# Mutating a minibinder against a Glomeromycetes VIT domain-containing protein

The target is a VIT domain-containing protein from Glomeromycetes.

Target sequence: MSTYGLCFSTEIGINPIPLRNVIIGAKIVDMIAEVTIRQTYKNVERDTIEAFYKFPIYEAAAICEFEVEIDGRKIKGIVKESKEAAKEYTEEVQKGHGAYLLESESEDVFQCSVGNITSGQTVVIKITYVTELKHDSESEKI

Starting binder: QNDADSNERLLLMLRKFRRVLRDVVFDDDDDGKIFNLELTYNDDDGDITIKIIFYDDDGDRRIIIRR

Here is the predicted structure of the unmutated complex.
Amino acid sequence: MSTYGLCFSTEIGINPIPLRNVIIGAKIVDMIAEVTIRQTYKNVERDTIEAFYKFPIYEAAAICEFEVEIDGRKIKGIVKESKEAAKEYTEEVQKGHGAYLLESESEDVFQCSVGNITSGQTVVIKITYVTELKHDSESEKI
Amino acid sequence: QNDADSNERLLLMLRKFRRVLRDVVFDDDDDGKIFNLELTYNDDDGDITIKIIFYDDDGDRRIIIRR
């Protein structure tokens, strides 16, 4: 079973971080939709966890924005080709700065390393994408 | 015990969103319409609220609220 949303790894698998709130907004003009999804999570573990974010991408949607906010403070999102983005993420973390790496895992999935979330912190994920709507009966992958 | 896993709730939201989006776009015969759609889930009540916001033929803003 694929795990989506904000997650962290344990010895036995991948655990979702508790989801508190979701707001999906869309503006539709003809057959074009601009979608903004705001998701609020909270780390209820006693320990600091290393989090990552996964999101399913349907119909070749184009990600326009990605933003992470931890306890009201917005953190720099880096959206680049995988090789350059990984290098920039590593450099920012080595400098002790907060940074998040945007790296597409495949054509079907968006994935981003979010980093350390301390116990009790609230994380807000905002993702914006654009997609074209097409007639399709039931052949879409879920 | 929670009634639903956070992963399952996110997927449910995305599935409902996709269905409502298709219904709004393909059940309307008029081209060029502008729609705003908002789906909200809050952990406190566990319900999903759907708002469909559009402008009718007279230019009036309409809001349909569904569960």

All structures and binding effects here are computed by a model, not measured.

## Round 1: N7I + L10Y + V25I + F26L

Computed binding drops sharply from the baseline, which is the starting binder. All four mutations sit in the binder's helix. Originally, N7 hydrogen bonds to the backbone of target Y4, L10 rests against Y4, and V25 and F26 touch target M31 and its surroundings. Isoleucine cannot make a side-chain hydrogen bond, and tyrosine needs more room than leucine, but the variant has no reliable pose to test either explanation.

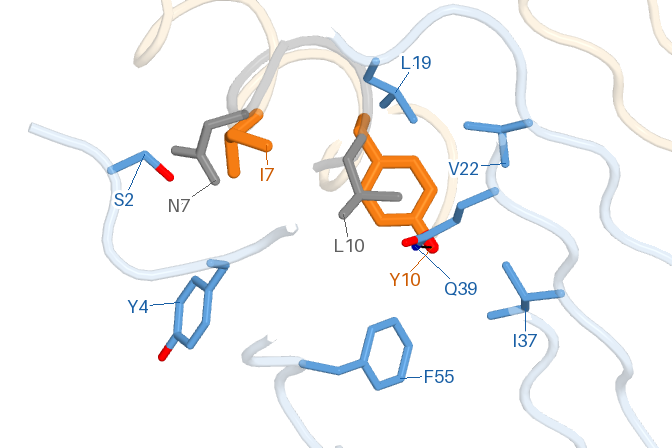
L10Y and N7I near target Y4, L19 and F55, with old side chains gray, new ones orange and target residues blue. These views use one predicted model apiece and draw its polar contacts as dashes; the text goes by what most predictions agree on, which may be fewer bonds.

## Round 2: D5Y + R22A + I34V + N42M

This combination is predicted to be strongly deleterious, and the model cannot place it with confidence. Of the binder residues replaced, only I34, in the first strand, has a substantial contact, with target V29. Valine may reach it less well, but the contacts don't explain so large a loss.

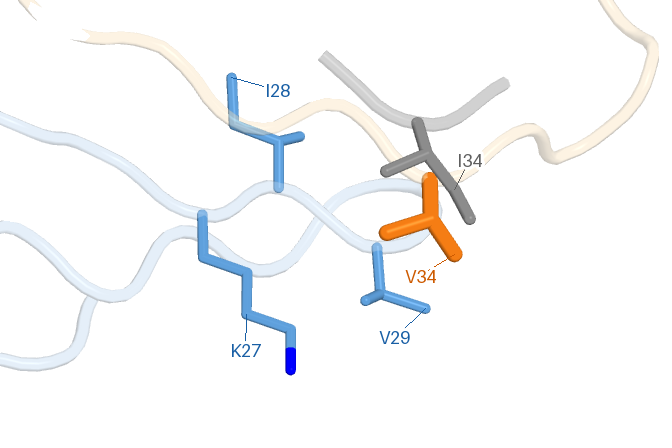
I34V beside target K27, I28 and V29.

## Round 3: L37V + L39F

The pair is inferior by the score. Both binder strand positions keep their backbone hydrogen bonds, to target A26 and I24 respectively. The new F39 ring leans on I24 while binder M13 loses its contact there, so the ring may be crowding the helix away.

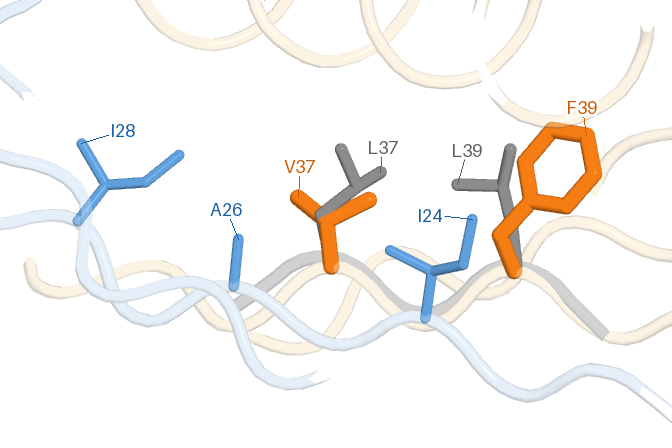
L37V and L39F with target I24, A26 and I28.

## Round 4: I34V + L39N

Predicted affinity decreases greatly, and no dependable pose emerges. Binder L39 normally pairs through its backbone with target I24, and a polar asparagine plausibly suits those hydrophobic surroundings poorly. I34V also featured in round 2, so either mutation could contribute.

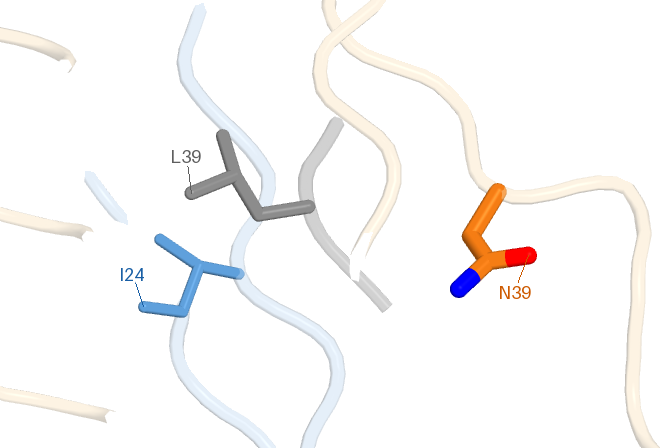
L39N near target I24, with the variant laid onto the earlier design's pose.

## Round 5: E8N + F17N + L21I + K33R

These mutations are predicted to be very harmful, leaving the pose uncertain. In the baseline helix, F17 covers target I24, A26 and V35, and L21 meets target I28, A33 and L133. Putting a small amide in place of the ring over that nonpolar patch is a likely cause, though it is not tested alone.

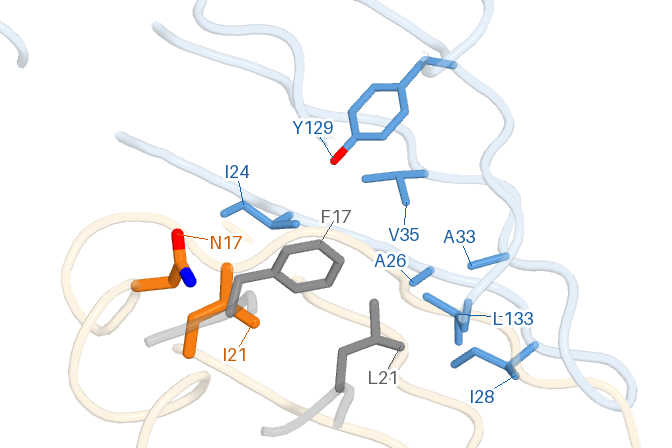
F17N and L21I near target I24, A26, I28 and V35, with the variant laid onto the earlier design's pose.

## Round 6: D30P + N36E

Computed binding goes up, and this variant becomes the baseline. Binder N36 only grazes target A26 and K27, whereas E36 lies against K27, where a negative charge should be welcome, although no salt bridge appears. Binder L10 also picks up target Q39. Neither D30 nor P30 holds a steady contact here, but proline may stiffen that binder loop.

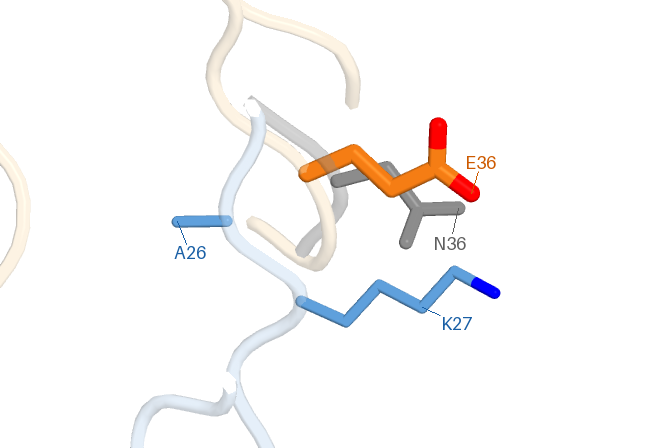
N36E beside target A26 and K27.

## Round 7: D31N + K33I + F35I + L37V

The set is predicted to be beneficial, so all four carry forward. In the binder strand, I35 and V37 keep the backbone bonds to target I28 and A26. I35 adds side-chain contact with I28, and binder I34 reaches target K27, while helix residues L21 and F26 lose some contacts.

Beta-branched residues favor strands, which may help. The loop mutations also remove a charge each and now brush target D30. Since L37V is tolerated here, L39F looks the likelier problem in round 3.

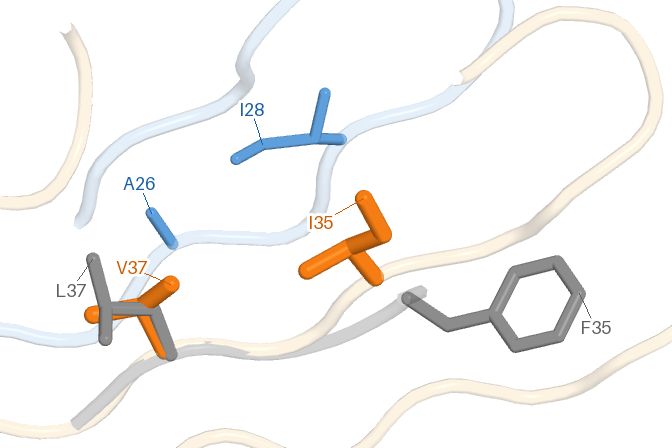
F35I and L37V alongside target A26 and I28.

## Round 8: I34E + Y41F

Predicted affinity decreases. Binder F41 keeps tyrosine's contacts with target N21 and V22. E34 still touches target V29 but loses K27, despite the opposite charge. This hints that position 34 is more useful as a hydrophobic side chain.

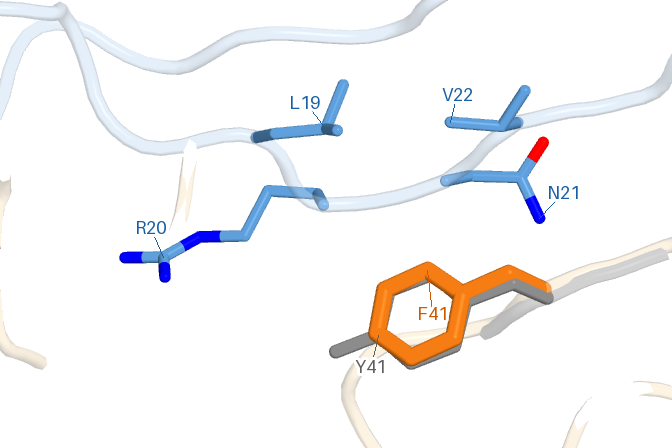
Y41F near target R20, N21 and V22.

## Round 9: L10I + V25L

These helix mutations are predicted to be neutral, and the baseline stays. Binder position 10 trades target Y4 for F55, while position 25 keeps target M31 and L133 but gives up H135. Similar aliphatic side chains seem able to share these jobs.

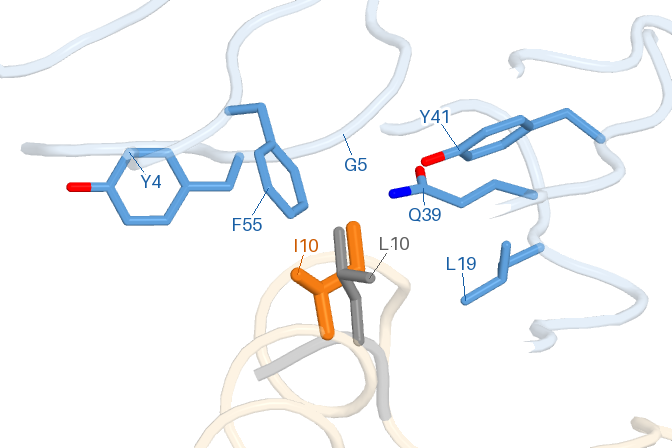
L10I among target Y4, L19 and F55.

## Round 10: L10W + V25Q

The variant is far inferior by the score. Where binder L10 touches target Y4, tryptophan also reaches V22, I37, Q39 and F55, yet binder L14 loses F55. The large ring may displace its neighbor rather than fill a gap. Q25 also puts a polar group against target M31 and L133, so the blame may be shared.

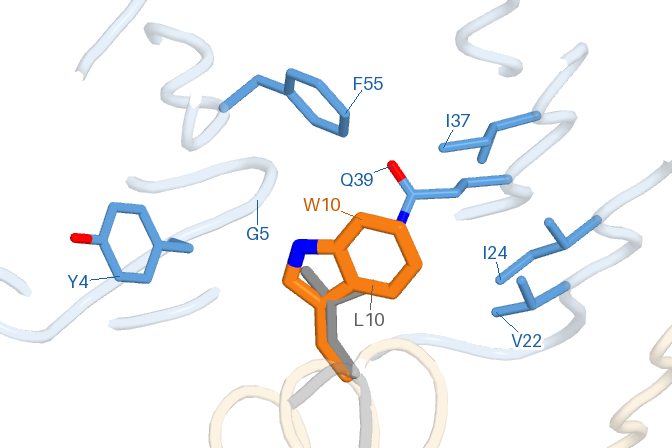
L10W among target Y4, V22, I37, Q39 and F55.

## Round 11: E36Y + V37Y

Computed binding goes down steeply. The backbone of binder position 37 now bonds to target I24 instead of A26, and Y36 moves to target I23. Further along, binder Y41 and D43 lose their backbone bonds to target N21 and R20. The strand appears to slip out of register, perhaps to accommodate the two rings.

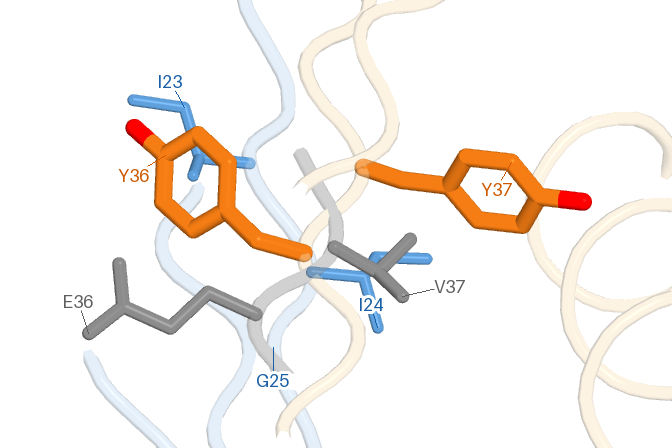
V37Y and E36Y near target I23, I24 and G25, with the old binder laid onto the new pose.

## Round 12: F26Y + I33R + V37Q + E38H

The predicted effect is severely deleterious. The binder shifts, and none of the four new residues keeps a steady contact. Position 37 loses its backbone bond to target A26, position 38 leaves target I23, and binder I34 and I35 lose their packing too. The strand mutations may disrupt the pairing, but no single cause is isolated.

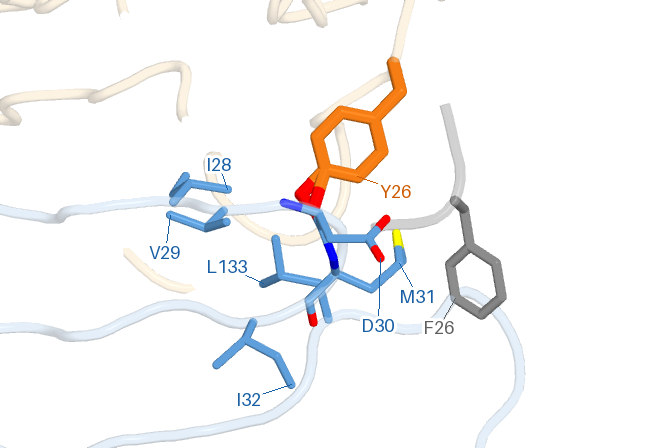
F26Y near target I28, M31 and L133, with the old binder laid onto the new pose.

## Round 13: N7T + R9V

Predicted affinity increases, making this the new baseline. Early in the binder helix, T7 keeps asparagine's hydrogen bond to the backbone of target Y4 and adds packing against that residue. V9, like arginine, touches target L19, and binder L10 now joins it. Compact side chains with nonpolar surface seem to suit this patch, even though binder S6 loses its bond to L19 and L14 loses target P56.

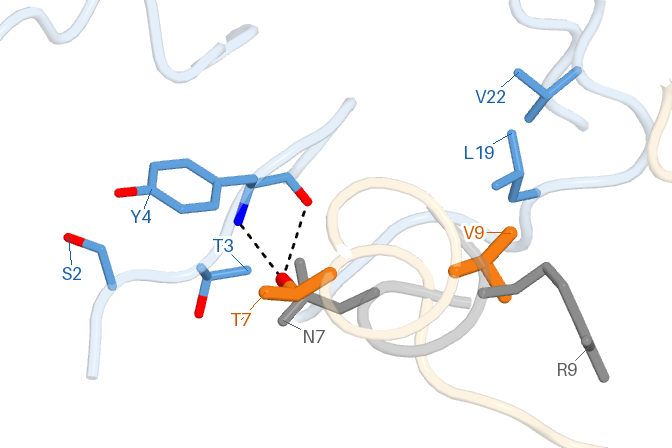
N7T and R9V near target T3, Y4 and L19.

## Round 14: Y41F + D60S

The pair is predicted to be harmless but no better, so it is not kept. Binder F41 preserves the backbone bonds to target N21 and V22 and the packing on V22, while position 60 stays off the interface. The tyrosine hydroxyl looks dispensable, which points toward I34E as the problem in round 8.

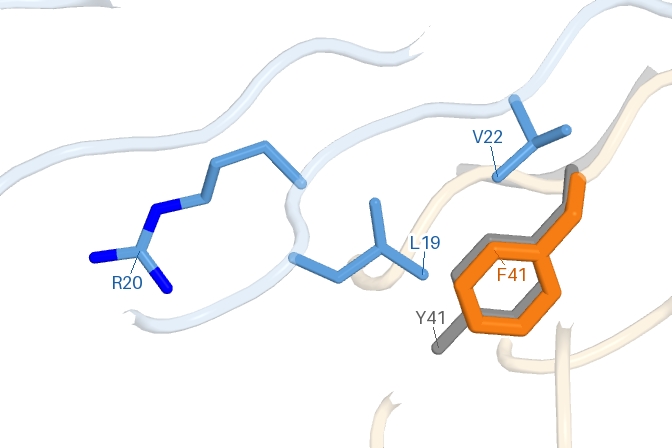
Y41F beside target L19, R20 and V22.

## Round 15: N2L + V25R + F26E + D43E

Computed binding is about level, leaving the baseline in place. Binder R25 retains target M31 and L133, adds K134 and H135, and hydrogen bonds to the K134 backbone. That may offset E26 losing phenylalanine's contact with H135. Binder E43 preserves the salt bridge to target R20, and L2 makes no steady contact.

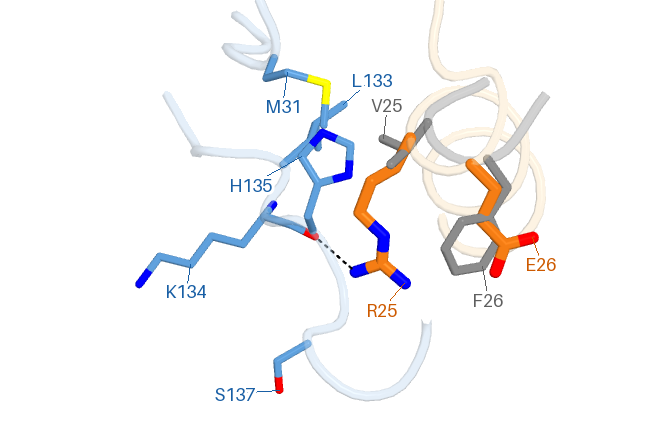
V25R and F26E near target M31, L133, K134 and H135.

## Round 16: L10D + R18H + V25G + E36V

Together these are predicted to be harmful. Binder D10 exchanges packing on target Y4, L19 and Q39 for hydrogen bonds to target Q39 and Y41, and H18 adds one to target Y58. Meanwhile, G25 loses most of valine's contact and V36 leaves target K27. The new polar bonds apparently don't repay the lost packing.

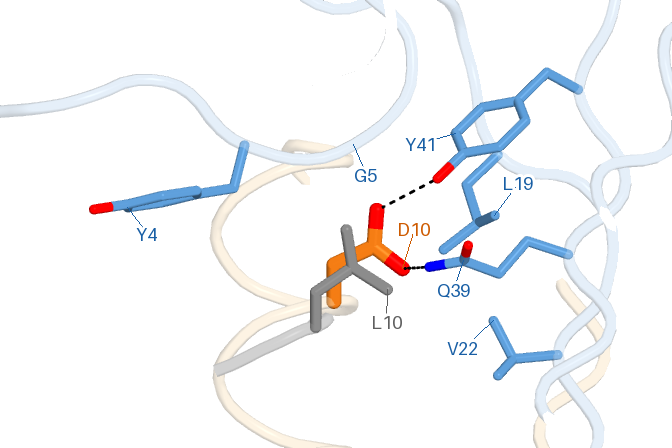
L10D among target Y4, L19, Q39 and Y41.

## Round 17: D5N + R22K + F26M + D29E

Predicted affinity is essentially unchanged, and these are not retained. Binder K22 loses arginine's contact with target I142, and M26 no longer rests on target H135. Both contacts therefore seem peripheral. Neither new loop residue engages the target steadily.

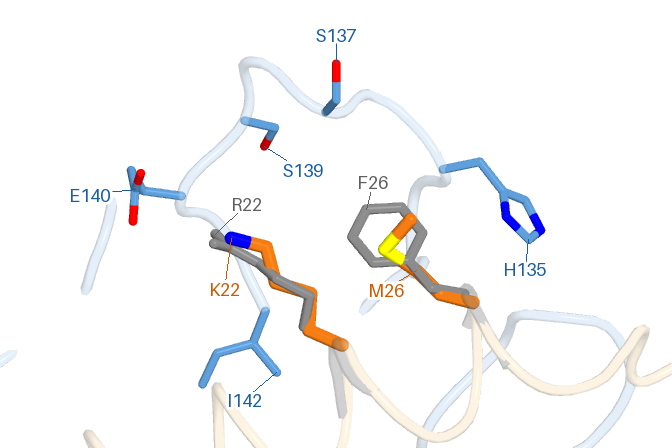
R22K and F26M near target H135, E140 and I142.

## Round 18: L39A + Y41F

Computed binding falls a long way. Both binder positions keep their backbone bonds, but binder I34 loses target V29. Because Y41F is tolerated in round 14, L39A is the main suspect. Leucine may support the binder's own core, a role its target contacts would not reveal.

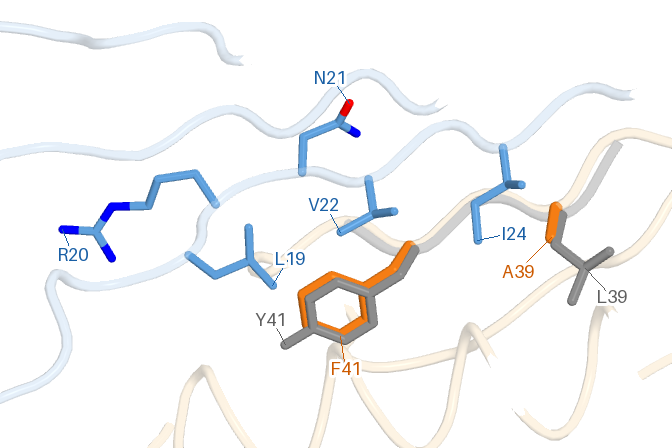
Y41F and L39A with target N21, V22 and I24.

## Round 19: L39A + I48L

This pair is also much inferior by the score. Binder A39 still bonds to target I24, and position 48 stays clear of the target, yet binder L10 loses target L19 and I34 again loses V29. A second large loss with L39A supports the idea that leucine's bulk helps position both helix and strand.

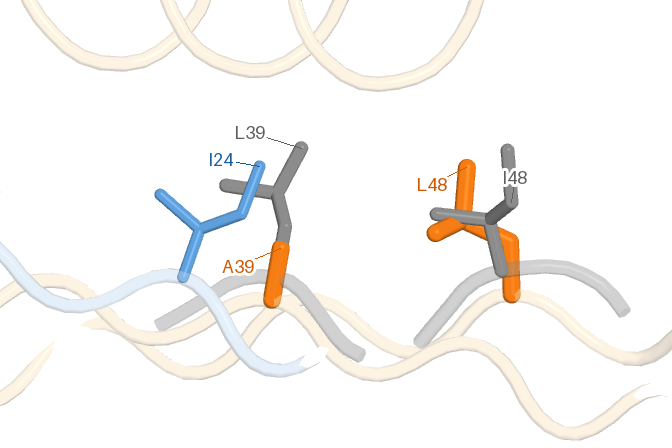
L39A and I48L, with target I24.

## What the predictions favor

The best design is the round 13 baseline, carrying N7T + R9V + D30P + D31N + K33I + F35I + N36E + L37V. It is far superior to the start by the score, with a confidently modelled interface.

Final binder: QNDADSTEVLLLMLRKFRRVLRDVVFDDDPNGIIIEVELTYNDDDGDITIKIIFYDDDGDRRIIIRR

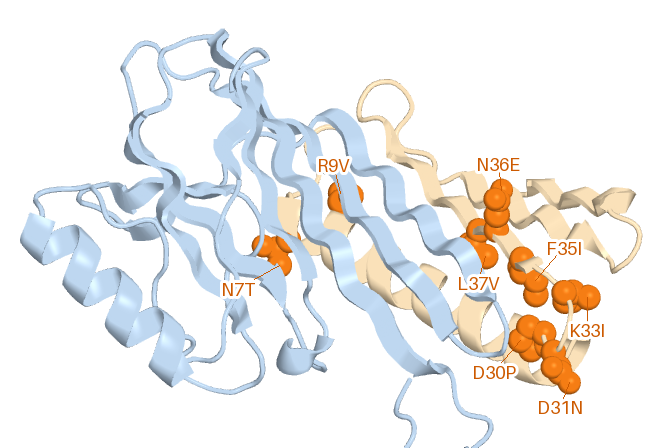
The final complex, with the target pale blue, the binder pale orange and side chains that differ from the start as orange spheres.

The predictions favor a binder strand paired with the target's, through backbone bonds from binder positions 35, 37, 39, 41 and 43 to target I28, A26, I24, V22 and R20. The preferred side chains are hydrophobic at 34, beta-branched at 35 and 37, and leucine at 39. Either tyrosine or phenylalanine serves at 41, with acidic residues at 36 and 43 facing target K27 and R20.

On the binder helix, they favor compact T7 and V9 against target Y4 and L19, and a mid-sized aliphatic residue at 10. M13, L14, F17 and L21 cover the hydrophobic surface around target I24, F55, V35 and I28. Position 25 accepts valine, leucine or arginine against target M31 and L133, while 22 and 26 appear more forgiving.

Most mutations come in groups, so individual effects remain inferences. Still, the predictions argue against large rings or aspartate at binder position 10, asparagine at 17, glutamate at 34, tyrosine or glutamine at 37, and smaller, polar or aromatic replacements for L39.